# Tuning a minibinder against a Dinghuibacter endonuclease

The target is a putative endonuclease from Dinghuibacter silviterrae, or possibly one domain of it. Its binding site spans a helix, nearby strands and loops, and the C-terminal tail.

Target sequence: MDTGKTGEILAADYYRSRGFNVLELNWRHSYYEIDLVAAGEGVLHVVEVKTRRGGSYGFPEESIDHRKLYRLMKAGVRYQQQHPQWKRIQYDVLSIRLHAGAPPEYFLIEDVYA

Starting minibinder, 85 residues: MYVSLEEFFNSKEFKRGKKEFERLLRRLLKENPGESPLAISRRIRRAIKKRLEREFKGRLSPEIEQKLMVILFETHHNILEEMER

The binder's helix 4 lies along the target helix bearing His66, Arg67 and Tyr70, while its helix 3 meets the target's tail, Val112 to Ala114. Every structure and binding outcome here comes from computation, with nothing measured. Each mutant is made from the best binder so far, the incumbent, and compared with it.

## 1. Pro62→Ile

Pro62, in binder helix 4, has no lasting contact with the target. Isoleucine here is predicted to be advantageous and joins the incumbent.

Ile62 rests against target Arg88, and this added packing probably helps. Binder Gln66 also shifts, giving up a hydrogen bond to target Gln80 and packing against Ile89 for a bond to the target's Lys87 backbone.

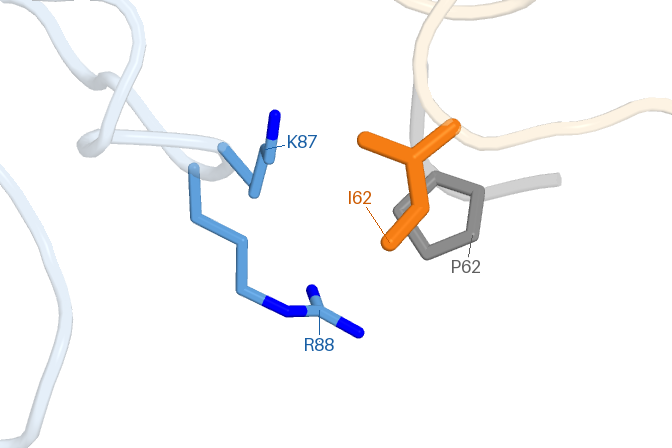
Pro62→Ile beside target Lys87 and Arg88, with the old side chain gray, the new one orange and target residues blue. The close-ups each come from a single predicted structure, whose polar contacts are dashed; the text follows the consensus of the predictions, so the two can differ.

## 2. Glu74→Leu + Leu80→Val

On helix 4, Glu74 lies against target Tyr70 and hydrogen-bonds to it, while the binder's Leu80 touches target His66. The pair is predicted to be very damaging and is dropped.

No reliable binding pose emerges, and this mutant alone cannot show which mutation is responsible.

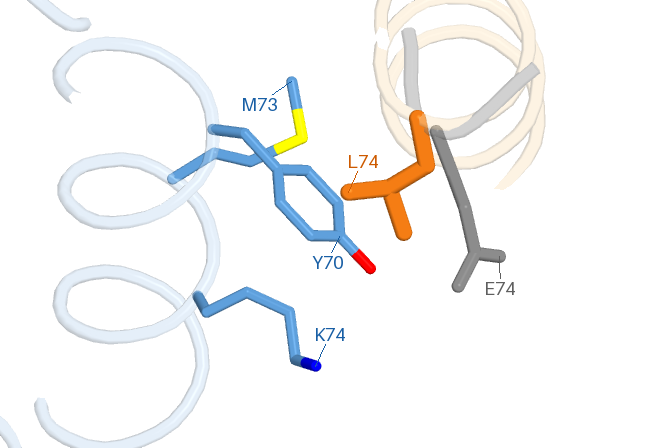
Glu74→Leu, overlaid on the earlier design's pose, near target Tyr70, Met73 and Lys74.

## 3. Leu80→Met

Leu80, which leans on target His66, becomes methionine. The change is predicted to be tolerated but brings no gain, so the incumbent stays.

Met80 keeps that contact, though binder Glu81 stops packing against target Arg67. A flexible side chain of similar size seems to fill the space equally well.

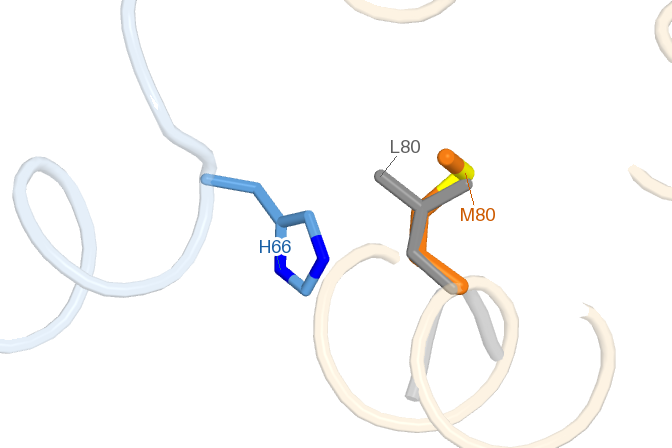
Leu80→Met next to target His66.

## 4. Glu74→Leu

Glu74, the hydrogen-bond partner of target Tyr70, now changes alone. The mutant underperforms severely in silico and is discarded.

Again there is no trustworthy pose, so this mutation is enough to explain mutant 2. Leucine cannot accept a hydrogen bond from the tyrosine hydroxyl, which is the likely problem.

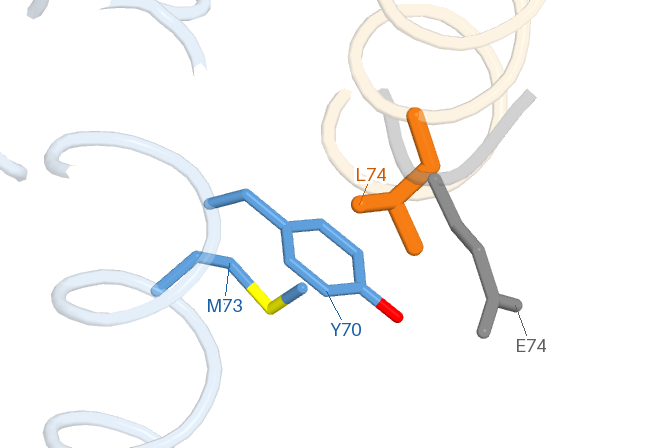
Glu74→Leu with target Tyr70 and Met73.

## 5. Leu80→Val

Valine alone replaces Leu80, the neighbor of target His66. It is predicted to be harmful, though less so than Glu74→Leu, and is not kept.

Val80 still reaches the histidine, but binder His77 and Glu84 lose their hydrogen bonds to it. The shorter, branched side chain may hold the ring less well in place.

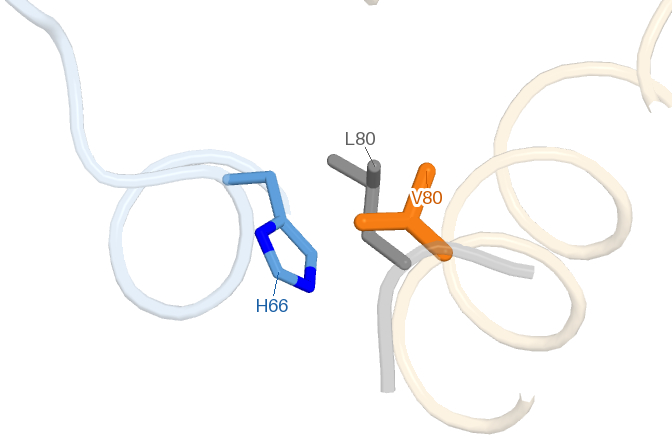
Leu80→Val beside target His66.

## 6. Ile62→Lys

Ile62, packed against target Arg88, becomes lysine. This mutant underperforms in silico, and isoleucine remains.

Lys62 finds no stable partner. Binder Gln66 loses its bond to the target's Lys87 backbone, and binder Glu81 its packing against target Arg67. A positive charge is plausibly unwelcome beside the target's Lys87 and Arg88.

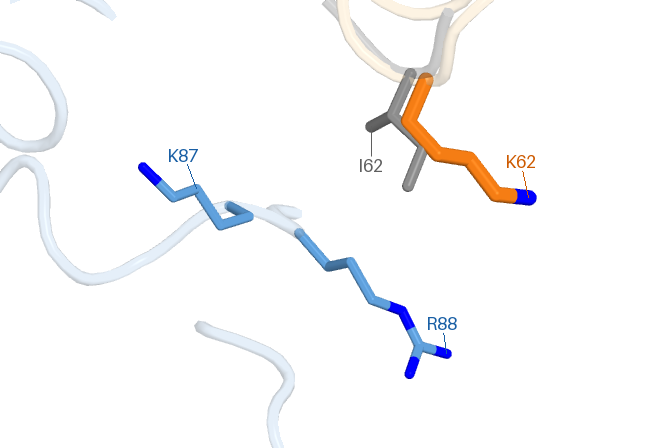
Ile62→Lys near target Lys87 and Arg88.

## 7. Gln66→Met + Glu84→Pro

Gln66, in helix 4, hydrogen-bonds to the target backbone at Lys87 and Ile89. Glu84, at that helix's end, bonds to target His66 and forms a salt bridge with target Arg67. Changing both is predicted to be highly damaging, and neither mutation is kept.

The binder has no dependable pose. Both mutations remove polar groups, and proline may also disturb the helix, but their effects cannot be separated here.

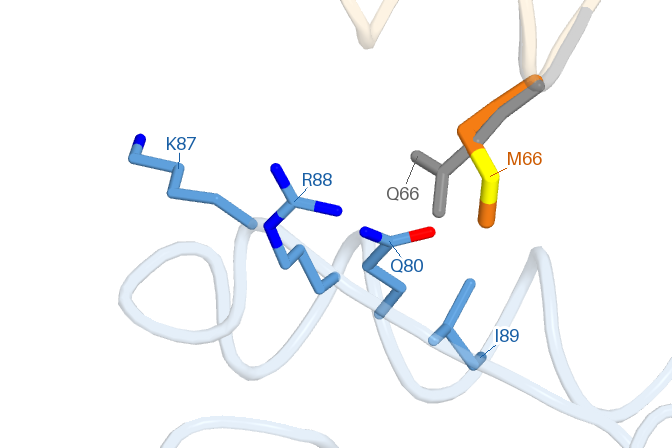
Gln66→Met, placed on the earlier design's pose, among target Gln80, Lys87, Arg88 and Ile89.

## 8. His77→Val

His77, in helix 4, hydrogen-bonds to the target's His66 and nestles against its Arg67 and Tyr70. Valine underperforms by a wide margin in silico and is rejected.

Val77 only grazes those residues. Binder His76 gains a bond to target His66, but binder Glu81 and Glu84 lose contacts with it, and binder Leu38 leaves target Leu69. Valine seems to lack both the reach and the polarity this spot needs.

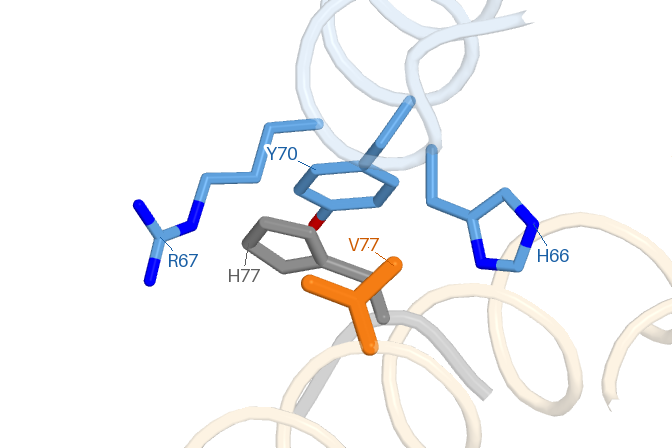
His77→Val facing target His66, Arg67 and Tyr70.

## 9. Leu80→Phe

An aromatic ring takes Leu80's place against target His66. The mutation is predicted to be harmful, leaving the incumbent unchanged.

Phe80 touches the histidine, but binder His77 now merely packs against it, while the binder's Glu84 bond and Glu81 packing there disappear. Extra bulk apparently upsets this network much as valine does.

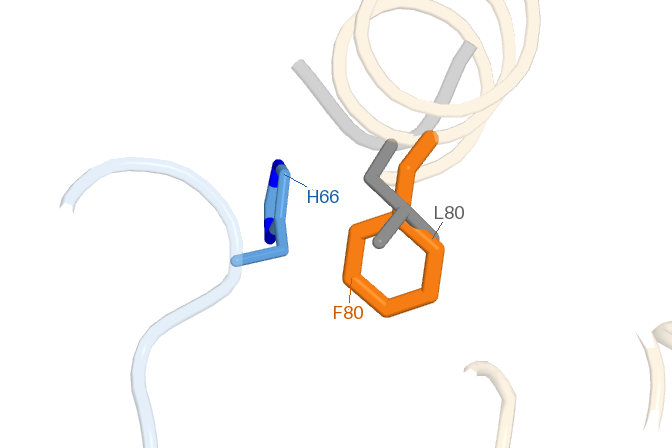
Leu80→Phe alongside target His66.

## 10. Arg42→Lys + Leu80→Met

Arg42, in helix 3, forms a salt bridge with target Glu61 and touches target Ala114, while binder Leu80 contacts target His66. Together the mutations are predicted to be helpful, and both carry forward.

Lys42 keeps the salt bridge without the alanine contact, and Met80 still meets the histidine. Since Met80 alone is neutral, lysine probably contributes, by itself or in combination. The contacts do not explain the gain.

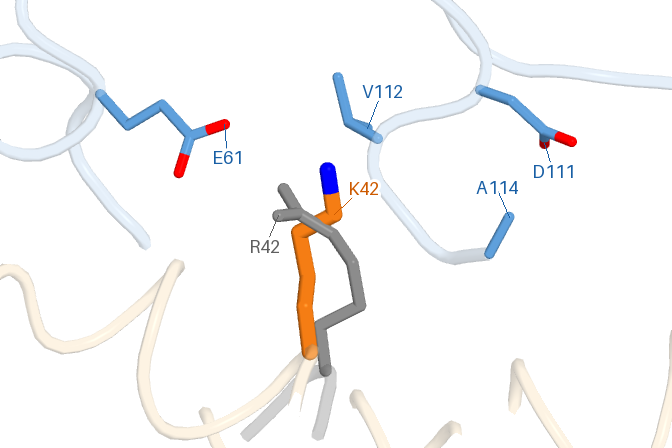
Arg42→Lys amid target Glu61, Asp111, Val112 and Ala114.

## 11. Arg45→Trp

In the incumbent, Arg45 of helix 3 hydrogen-bonds to the backbone of target Tyr113. The tryptophan mutant outperforms in silico and takes over.

Trp45 preserves the bond, and binder Leu38 and Lys42 now pack against the same tyrosine. The indole, which combines a hydrogen-bond donor with a broad nonpolar face, may help helix 3 settle around the tail.

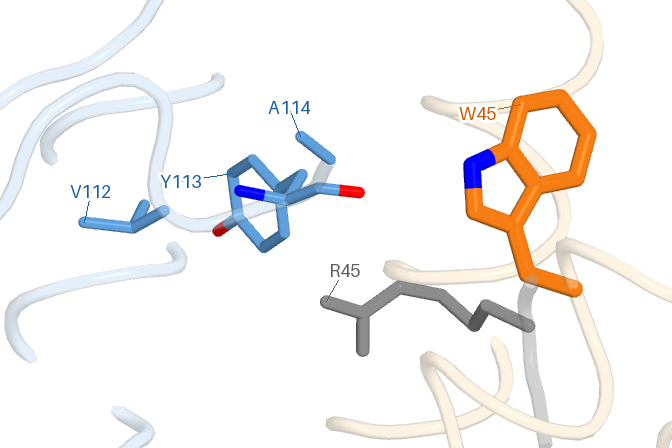
Arg45→Trp by target Val112, Tyr113 and Ala114.

## 12. Met69→Gly

Met69 extends from helix 4 to target Tyr91 and Tyr113. Removing its side chain is predicted to be very harmful, so methionine stays.

No convincing pose remains. Glycine probably leaves a gap beside the aromatic rings and may loosen the helix too.

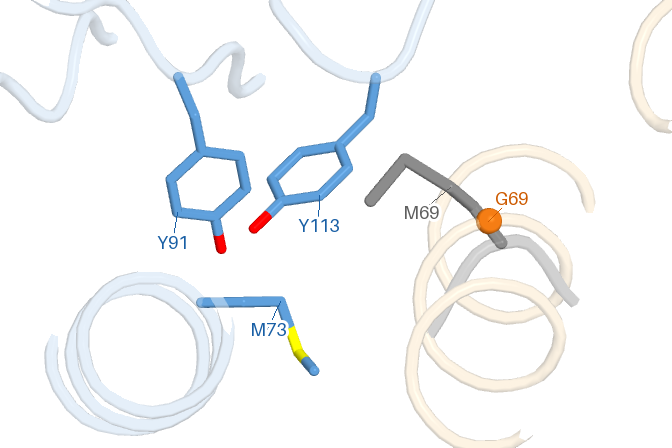
Met69→Gly with target Met73, Tyr91 and Tyr113.

## 13. Arg23→Glu

Arg23 sits on binder helix 2, without persistent target contact. Reversing its charge is predicted to be advantageous, and the mutant becomes the incumbent.

Glu23 has no steady partner on the target either, so contacts offer no explanation. One possibility is better charge balance in a stretch rich in lysine and arginine.

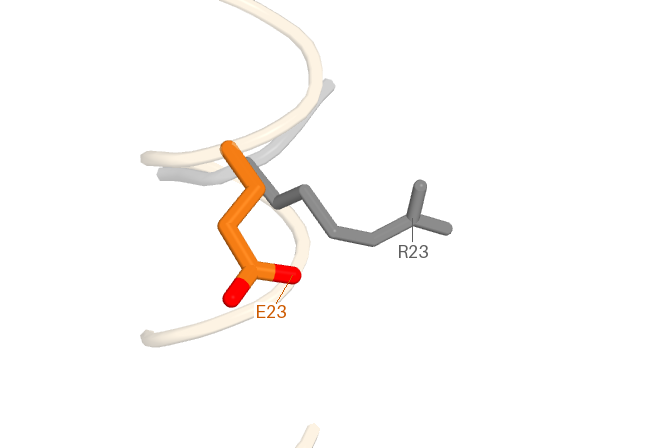
Arg23→Glu, with no target residue near enough to draw.

## 14. Ser41→Leu + His77→Leu

Ser41, in helix 3, touches and hydrogen-bonds to target Tyr113. Binder His77 bonds to target His66 and lies against target Arg67 and Tyr70. The double mutant underperforms heavily in silico and is set aside.

Both leucines keep their neighbors but lose the hydrogen bonds, and binder Leu38 and Trp45 lose interactions with target Tyr113. Binder Ile62 moves from target Arg88 to Lys87, while binder Glu63 and Gln66 gain bonds to target Gln81 and Tyr91, respectively. Packing seems a poor substitute for the original bonds, though neither mutation can be singled out.

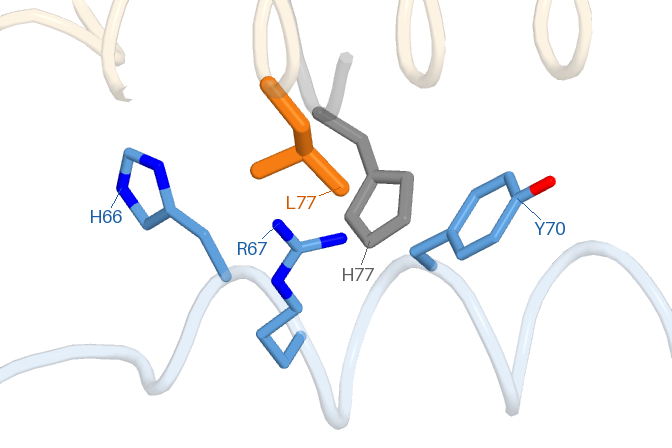
His77→Leu opposite target His66, Arg67 and Tyr70.

## 15. Glu84→Met

Glu84, with its hydrogen bond to target His66 and salt bridge to target Arg67, becomes methionine. This is predicted to be severely damaging, and glutamate is retained.

The binder cannot be placed with confidence. Methionine suits helices, so the missing carboxylate is the likelier cause, a loss shared with mutant 7.

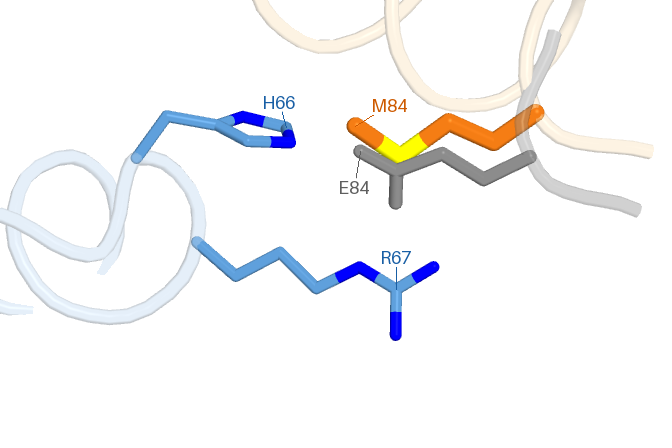
Glu84→Met near target His66 and Arg67.

## 16. Arg46→Asp + Phe73→His

Arg46, in helix 3, bonds to the backbone of target Ala114. Phe73, in helix 4, is surrounded by target His66, Leu69, Tyr70, Met73 and Tyr113. The combination is predicted to be very harmful and goes no further.

The pose is too uncertain to read. Aspartate could repel the target's terminal carboxylate, and histidine brings polarity into a largely nonpolar patch. Either or both may be responsible.

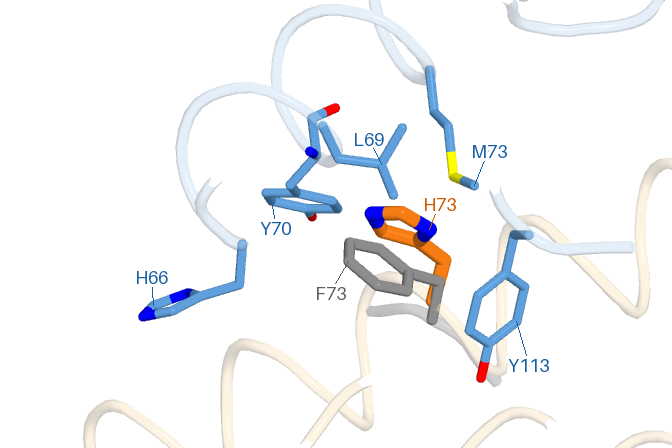
Phe73→His, superimposed on the earlier design's pose, among target His66, Leu69, Tyr70, Met73 and Tyr113.

## 17. Leu38→Glu

Leu38, in helix 3, rests on target Tyr113. Glutamate here underperforms sharply in silico, and the incumbent holds.

Glu38 loses that packing and only brushes target Val112. A charged group presumably fits poorly where leucine covers an aromatic surface.

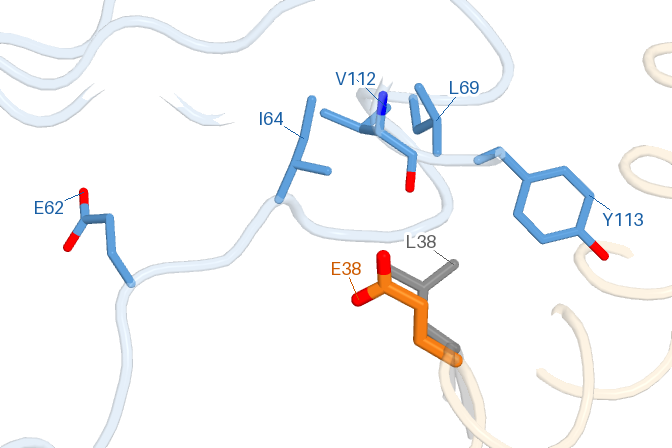
Leu38→Glu near target Glu62, Ile64, Leu69, Val112 and Tyr113.

## What this target wants from a binder

The best design carries Arg23→Glu + Arg42→Lys + Arg45→Trp + Pro62→Ile + Leu80→Met, and it far outperforms the starting binder in silico.

Final sequence: MYVSLEEFFNSKEFKRGKKEFEELLRRLLKENPGESPLAISKRIWRAIKKRLEREFKGRLSIEIEQKLMVILFETHHNIMEEMER

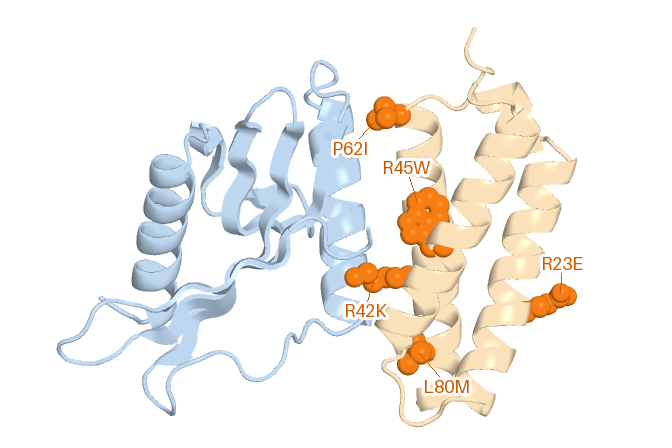
The final complex, with the target pale blue, the binder pale orange and side chains that differ from the start as orange spheres.

Facing the target's His66, Arg67 and Tyr70, the predictions favor specific polar partners: binder Glu74, His77 and Glu84, with Glu81 adding a salt bridge. Beside them, position 80 does best with leucine or methionine, rather than smaller valine or bulkier phenylalanine.

Around target Tyr113, they favor nonpolar cover from binder Leu38, Trp45 and Met69. Binder Phe73 joins this patch, and binder Ser41, Lys42 and Arg46 hydrogen-bond to the tail, though none of these four positions is tested alone. Near target Arg88, binder position 62 prefers isoleucine to proline or lysine, and away from the interface Glu23 is favored for unclear reasons.

The predictions argue against replacing the polar anchors with greasy side chains, stripping the side chain from position 69, or introducing a negative charge at 38 or a positive one at 62.